User: The target is a signal transduction histidine kinase from Nonomuraea, and the binder is a nanobody, with residues numbered sequentially along each chain.

Target: MRGGRSLAETLGEDLDEWSARTGITVETWALPDHDVPPRLADGIRRALREALANVERFSRPRVVSVAITVSPSGLRMTVADDGEGTGWELAGLRAVFAELGGRVSANHLPGQGTTLTGVVARAR

Starting nanobody: QVQLVESGGGSVQAGGSLRLSCAASGSSVEDLNIGWYRQAPGKQRELVAAILDDGFTGYADFVKGRFTISRDNAKNTVYLQMNSLKPEDTAVYYCKAFTSNVGGGRTYLAYWGQGTQVTVSS

A model of the two together, with the target as the first chain:
Amino acid sequence: MRGGRSLAETLGEDLDEWSARTGITVETWALPDHDVPPRLADGIRRALREALANVERFSRPRVVSVAITVSPSGLRMTVADDGEGTGWELAGLRAVFAELGGRVSANHLPGQGTTLTGVVARAR
Amino acid sequence: QVQLVESGGGSVQAGGSLRLSCAASGSSVEDLNIGWYRQAPGKQRELVAAILDDGFTGYADFVKGRFTISRDNAKNTVYLQMNSLKPEDTAVYYCKAFTSNVGGGRTYLAYWGQGTQVTVSS
């Protein structure tokens, strides 16, 4: 087994494990293509876990699409599902993004599903 | 509201090239995250390549280095340039779009067209 996994490999494994456990298909559109400081990496992993918990508990979709990018403009996370459920509990996600200096929101459109978007602008 | 129309498929010998088009209407393509999927007979759809509204591009490992996704804002179209095609690339290719709600924009979750058939002969 290889030691020392990249952030993308770690997030991919988190997504695979969650998908296998829940039976929900994950479509991974983007994961960070480079490593980041450990605090940001931990925050990204925590944010992803909180988002997926909301998908599982409240949306109950067939498919979730995930895009996580880090660029000179900052972190962007999008988690979009095709579920009919509403009532996401955002306190955990807001706490994670606040610790990172960012924001998060989720929007539900009837018949379309829920999209969570979180952003952290590049730090001062 | 958002509609996507795929085109550009066809039959080609192994090693050949094709360019697929995903023409969008109902929204500007630069506001969409657009992904190409493929589905071979008896298999599930799988994501092949994606271009996000911020310009990021990503590729599945099985096509990396052979396929290139690009966007032409003037034609409101996303392209998938497929080179060095293999028989394993034979599938119906579909595009899908959604928006990111950065700054509170509208959410479009999924629109699929009829797909375009790609057939690669040995």
């Amino acid at each position: 087994m290889r030691g020392g996994r990249s952030l993308a490999e770690t997030l991919g494994e988190d997504l695979d494990e969650w998908s296998a456990r829940t039976g929900i298909t994950v479509e991974t559109w983007a994961l960070p293509d480079h490593d980041v400081p450990p605090r940001l990496a931990d925050g990204i992993r925590r944010a992803l876990r909180e988002a997926l918990a909301n998908v599982e508990r409240f949306s109950r979709p067939r498919v979730v699409s995930v895009a996580i990018t880090v660029s000179p403009s900052g972190l962007r996370m999008t988690v979009a599902d095709d579920g009919e459920g509403t009532g996401w509990e955002l306190a955990g996600l807001r706490a994670v993004f606040a610790e990172l200096g960012g924001r998060v929101s989720a929007n539900h459109l009837p018949g379309q599903g829920t999209t969570l978007t979180g952003v952290v602008a590049r730090a001062r | 509201q958002v509609q996507l129309v795929e085109s550009g498929g066809g039959s080609v010998q192994a090693g050949g090239s094709l360019r697929l088009s995903c023409a969008a209407s109902g929204s500007s393509v630069e506001d969409l995250n657009i992904g190409w999927y493929r589905q071979a007979p008896g298999k599930q759809r799988e994501l092949v390549a994606a271009i996000l509204d911020d310009g990021f591009t990503g590729y599945a490992d099985f096509v990396k280095g052979r396929f290139t996704i690009s966007r032409d804002n003037a034609k409101n179209t996303v392209y998938l340039q497929m080179n060095s095609l293999k028989p394993e690339d034979t599938a119906v290719y579909y595009c899908k779009a959604f928006t990111s709600n950065v700054g509170g924009g509208r959410t479009y979750l999924a629109y699929w067209g009829q797909g375009t058939q790609v057939t690669v002969s040995s």

Advisor: All structures and binding changes here are computed predictions, not measurements.

User: Binder N33, in CDR1, rests against target W29. I only have budget for mutants predicted to improve binding. Does N33V qualify?

Advisor: It doesn't; predicted binding falls sharply, and the starting design remains the running best. The mutant has no reliable placement on the target, so there are no new contacts to read. Valine is short and branches close to the backbone, a shape that may fit poorly beside target W29.

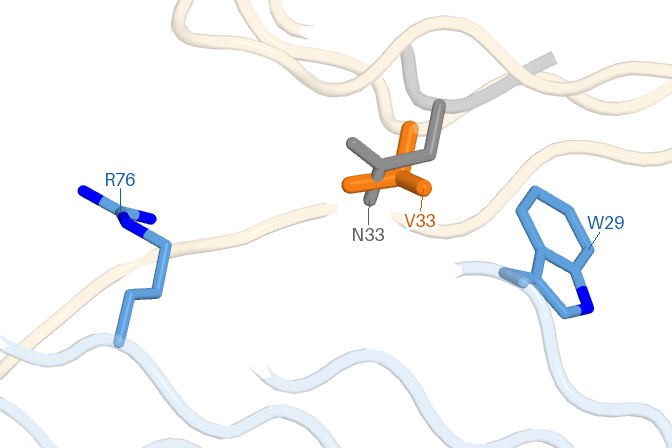
N33V is shown with target W29 and R76, with the old side chain gray, the new one orange and target residues blue. Throughout, dashed lines are the polar contacts of just the one model drawn; the description keeps to bonds found in a majority of the models.

User: Binder A50 contacts target W29, and binder F56 contacts target A30 and T69. Binder I34 and A110 only graze target W29 and Q112, respectively. Would I34V+A50D+F56I+A110Y be expected to bind less well than the running best?

Advisor: Yes, far less well in the prediction, so it is dropped. No dependable binding arrangement emerges. A50D may bury a charge against the target's tryptophan ring, but its effect cannot be separated from the others.

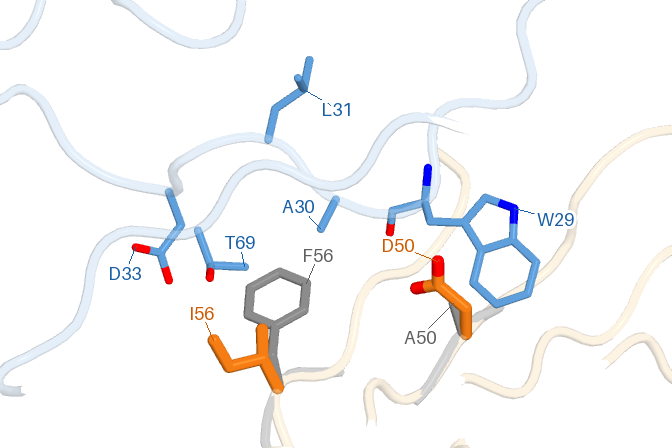
F56I and A50D are overlaid on the earlier design's pose, with target W29, A30, L31, D33 and T69.

User: Binder N33 and A50 both touch target W29, while D53 and D54 in CDR2 form salt bridges with target R76. Does N33I+A50I+D53W+D54V strengthen the modelled hold on the target?

Advisor: No, modelled binding gets much weaker, and the running best stands. Where the mutant sits is uncertain. Removing the acidic partners of target R76 could be responsible, as could crowding target W29 with branched side chains.

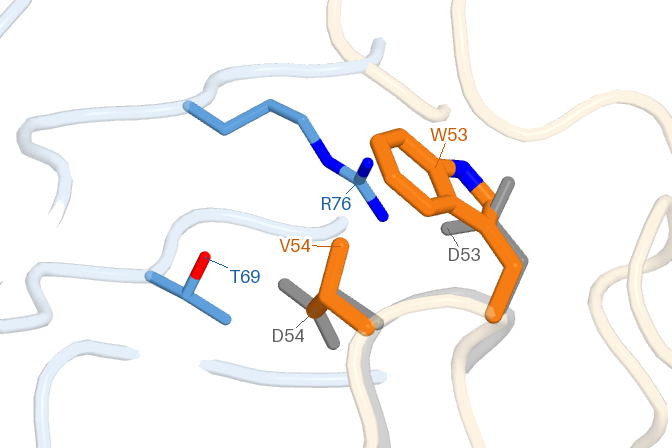
D54V and D53W are overlaid on the earlier design's pose, with target T69 and R76.

User: Take binder D54 alone, with its salt bridge to target R76. Is predicted binding diminished in the D54N mutant?

Advisor: No; predicted binding is enhanced, and D54N is carried forward. The asparagine hydrogen-bonds to target T69 and still lies against R76. Elsewhere, binder L109 gains contact with the target's own L109, and binder T107 leaves target T115. Unlike aspartate, the amide can donate a hydrogen bond as well as accept one, which may be worth more than another negative charge beside binder D53.

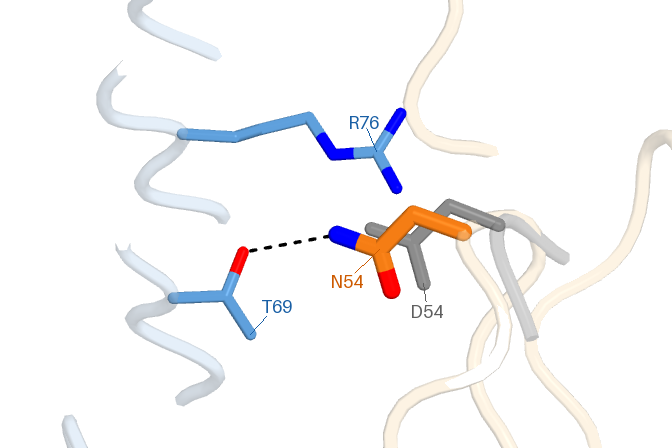
D54N is shown with target T69 and R76.

User: In CDR3, F98 contacts target W29 and T78, and binder T107 contacts target N107 and L109. Binder R106 and Y108 have no lasting partners. Is F98M+R106G+T107V+Y108L predicted to bind more tightly than the running best?

Advisor: Yes, it is predicted to bind more tightly, and these substitutions join D54N. Binder L108 now lies against target T115 and forms a backbone hydrogen bond with it. Binder V107 keeps the threonine's partners, G106 brushes target N107, and M98 retains target W29 but loses T78. Binder L47 gains target E27, while binder S100 loses its hydrogen bond to target T78 and binder V102 leaves target R103 and T117. Anchoring CDR3 on the target's T115 strand may outweigh those losses, though no single substitution can take the credit.

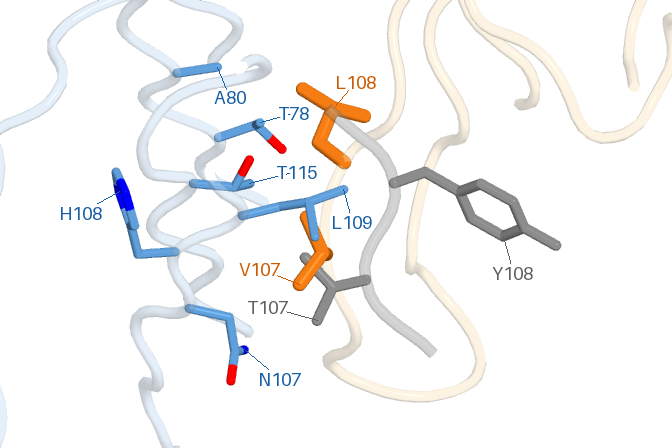
T107V and Y108L are shown with target T78, A80, N107, H108, L109 and T115.

User: Binder L52 nestles among target W29, A30 and A67. Binder G58 skims target W29, N101 skims target T115 and T117, and G106 skims target N107. Does L52E+G58V+N101E+G106A qualify for my budget as a predicted improvement?

Advisor: It doesn't; computed binding goes down steeply, so none of these is kept. The mutant cannot be placed with confidence. L52E is a plausible cause, since it puts a carboxylate into a nonpolar patch, but the other substitutions may contribute.

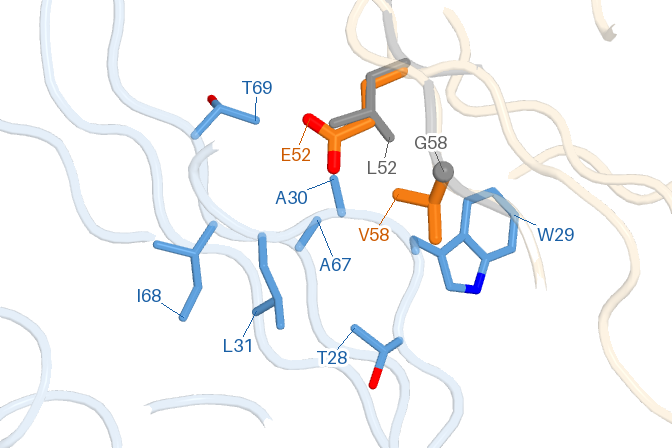
L52E and G58V are overlaid on the earlier design's pose, with target T28, W29, A30, L31, A67, I68 and T69.

User: Binder N101, in CDR3, makes only glancing contact with target T115 and T117. Would N101T be predicted to bind less well than the running best?

Advisor: Yes, it is predicted to bind less well, so N101 stays. The threonine just reaches target T117. Binder V107 loses target N107, and binder L108 loses its backbone hydrogen bond to target T115. This suggests that position 101 helps shape the loop for its neighbours.

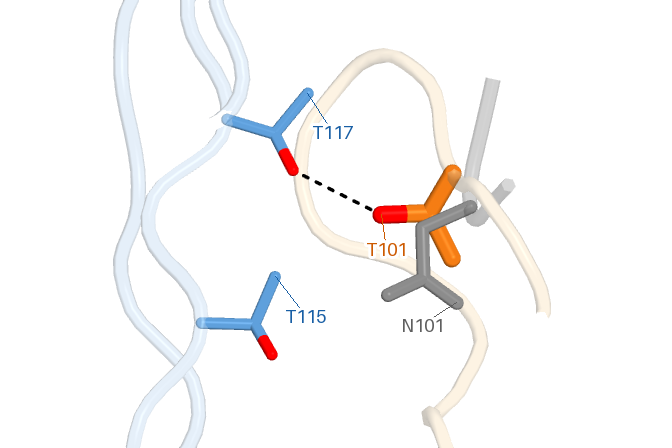
N101T is shown with target T115 and T117.

User: Binder L108, also in CDR3, holds target T115 through packing and that backbone hydrogen bond. Does L108R strengthen the predicted grip?

Advisor: No, predicted binding gets weaker, and the leucine is retained. The arginine lies against target L109 instead of T115. Binder V107 loses target N107 and L109, and binder N54 loses target R76, although binder Y37 gains a hydrogen bond to target W29. The long, charged side chain seems to draw the loop off its seat.

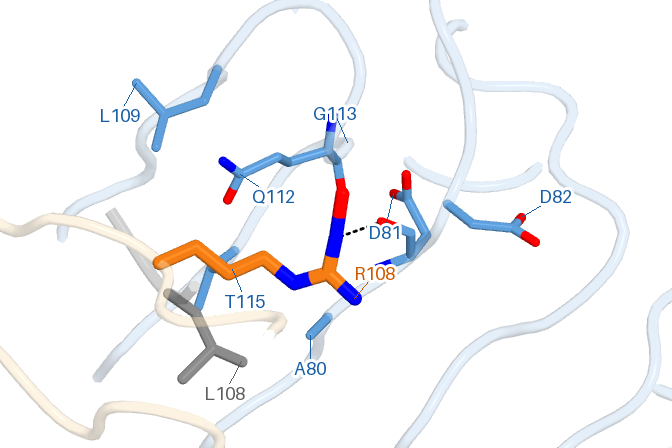
L108R is shown with target A80, D81, D82, L109, Q112, G113 and T115.

User: Binder T57, in CDR2, hardly reaches target W29. Is computed binding diminished in the T57W mutant?

Advisor: Yes, computed binding is diminished, so T57 stays. The tryptophan finds no stable partner, and binder L108 loses both its packing and its hydrogen bond with target T115. The added bulk appears to buy nothing, but the contacts don't explain why CDR3 is affected.

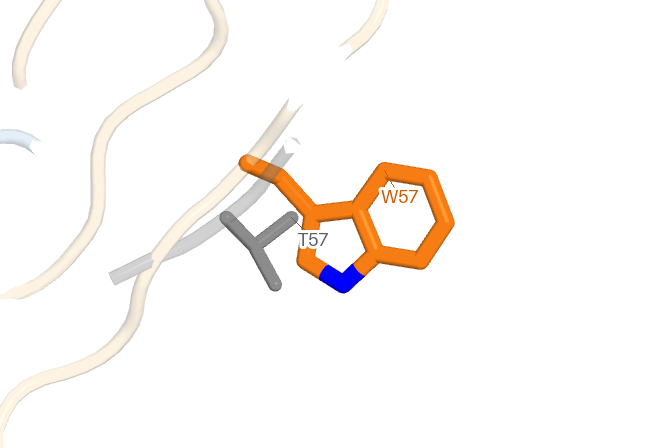
T57W is shown, with no target residue near enough to draw.

User: In the running best, K96 at the base of CDR3 only brushes target W29. Is K96T expected to bind the target more tightly?

Advisor: No; binding is expected to be weaker, and the lysine remains. The threonine does settle against target W29, but the nanobody shifts. Binder Y37 gains a hydrogen bond to target W29 and binder M98 reaches target T78, while binder L52, N54 and V107 lose target W29, R76 and N107, respectively. The repositioning probably costs more than the new contacts return.

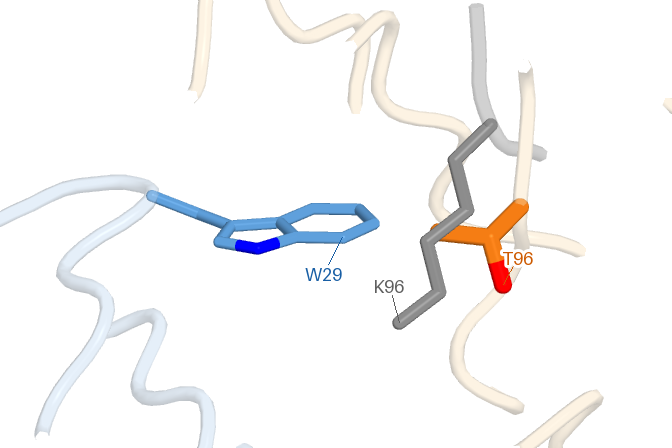
K96T is shown with target W29.

User: Binder G35 and T57 lightly touch target W29, and binder G106 lightly touches target N107. Binder L52 sits against target W29, A30 and A67. Does G35D+L52R+T57V+G106K earn a place in my budget by improving predicted binding?

Advisor: It doesn't; predicted binding drops a long way, leaving the running best unchanged. No trustworthy pose is found. Mutants carrying either charge at binder position 52 fare badly, consistent with a need for a nonpolar residue there, though neither isolates that position.

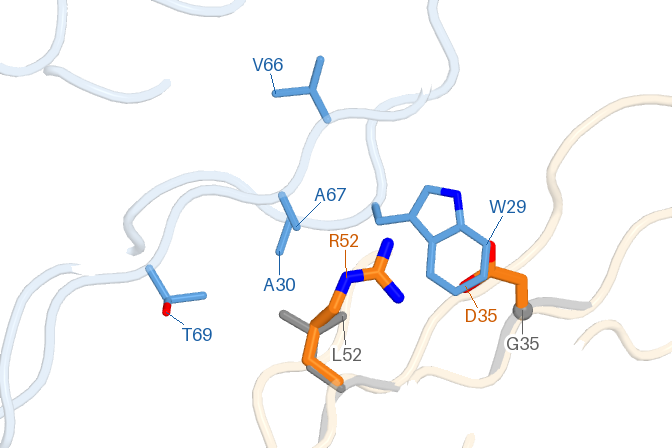
L52R and G35D are overlaid on the earlier design's pose, with target W29, A30, V66, A67 and T69.

User: Binder I34, in CDR1, has only marginal contact with target W29. Would I34G be modelled as binding less well than the running best?

Advisor: Yes, modelled binding is poorer, so I34 is kept. Glycine grazes target W29 much as before, and the contacts don't explain the decline. This side chain usually points into a nanobody's core, so removing it may loosen CDR1.

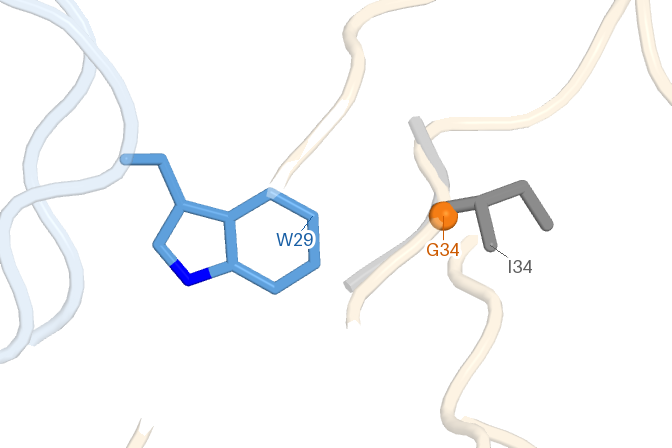
I34G is shown with target W29.

User: Binder G58, in CDR2, also just skims target W29. Is G58K predicted to strengthen the binder's hold?

Advisor: No, the predicted hold weakens, and the glycine stays. The lysine lies along target W29 and hydrogen-bonds to the backbone of target T28, but the pose moves. Binder Y37 and K96 gain interactions with target W29, and binder M98 with target S65. Meanwhile, binder L47, N54 and F56 lose target E27, R76 and S71, respectively. Making room for lysine may displace the rest of CDR2.

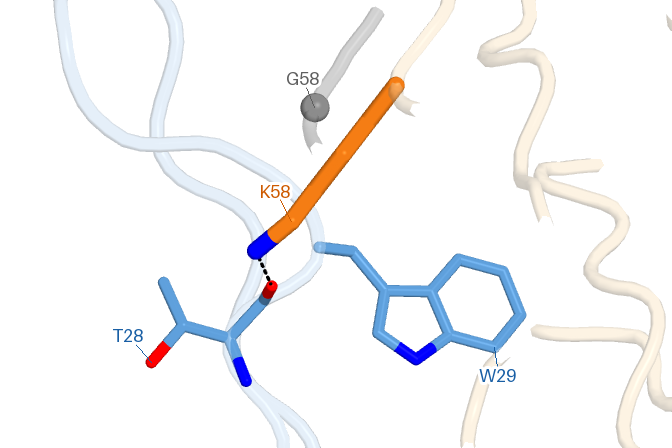
G58K is shown with target T28 and W29.

User: Back in CDR1, binder N33 still rests on target W29. Is predicted binding diminished in the N33W mutant?

Advisor: No; predicted binding is greatly enhanced, and this becomes the running best. The new tryptophan spans target W29, A67 and T78. Binder K96 regains the starting design's salt bridge to target E27 and its packing against target W29. Binder F56 picks up target V70, while binder L47 loses target E27. The broad, flat ring probably covers a stretch of the target's strands that neither asparagine nor valine can reach, so shape seems to matter more than hydrophobicity alone.

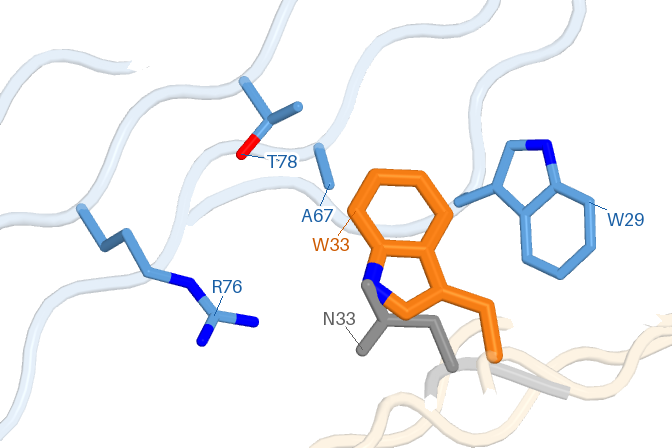
N33W is shown with target W29, A67, R76 and T78.

User: Binder K96 now pairs with target E27 and leans on target W29. Is K96F computed to bind more tightly than the running best?

Advisor: No; computed binding is far weaker, so K96 stays. Phenylalanine still contacts target W29 but cannot form the salt bridge. Binder L52 and L108 also lose packing with target A67 and T115, respectively. Since threonine and phenylalanine both touch the tryptophan yet fall short, lysine's charge and flexible reach probably matter.

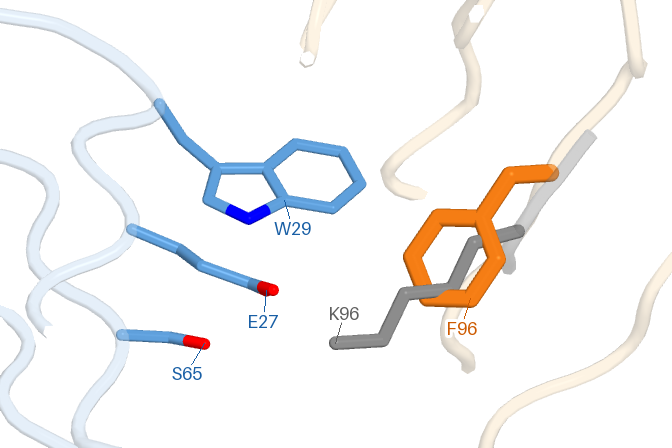
K96F is shown with target E27, W29 and S65.

User: Binder G35 and T57 graze target W29. Binder N54 hydrogen-bonds to target T69 and touches R76, and binder V107 contacts target N107, H108, L109 and G113. Would G35K+N54D+T57D+V107I be expected to bind less well?

Advisor: Yes, it is expected to bind much less well and is set aside. Binder K35 meets target W29, D54 trades the bond to target T69 for a salt bridge with R76, and D57 has no steady partner. Binder I107 keeps only target N107 and H108. Binder Y37 and L52 lose packing with target E27 and A67, respectively, and binder F56 swaps target V70 for A30. Reversing D54N and crowding target W29 may both hurt, but the effects are entangled.

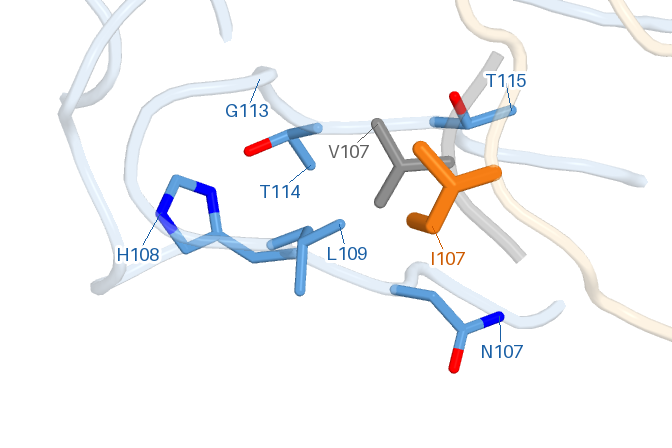
V107I is shown with target N107, H108, L109, G113, T114 and T115.

User: Which design comes out best overall?

Advisor: It is N33W+D54N+F98M+R106G+T107V+Y108L, which has a confidently modelled interface and far better predicted binding than the start.

Final nanobody: QVQLVESGGGSVQAGGSLRLSCAASGSSVEDLWIGWYRQAPGKQRELVAAILDNGFTGYADFVKGRFTISRDNAKNTVYLQMNSLKPEDTAVYYCKAMTSNVGGGGVLLAYWGQGTQVTVSS

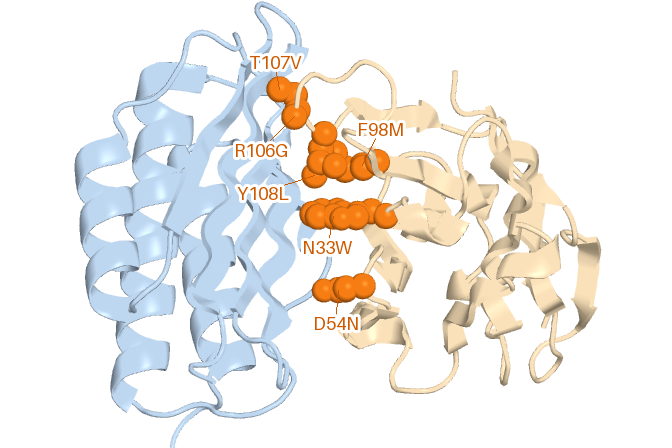
The whole final complex is shown with the target pale blue, the binder pale orange and side chains that differ from the start as orange spheres.

User: What does this target want from a binder?

Advisor: The predictions favor surrounding target W29 with aromatic and nonpolar side chains: binder W33, Y37, L47, A50, L52 and M98. Tryptophan at 33, which also reaches target A67 and T78, gives the clearest gain from one substitution.

Around that patch, they favor matched polar partners: binder K96 and Y37 for target E27, binder D53 for target R76, and a neutral amide at binder 54 for target T69, with binder F56 packed alongside. In CDR3, aliphatic V107 and L108 suit the target strands carrying N107 and T115, although they arrive as part of a group.

On the binder, the predictions argue against valine at 33, glycine at 34, bulky residues at 57 or 58, replacing K96, threonine at 101 and arginine at 108. New charges at 35, 50 or 52 also look unfavorable, though that evidence comes only from combined substitutions. Overall, the predictions favor added contact with target W29 only when the surrounding interface stays largely in place.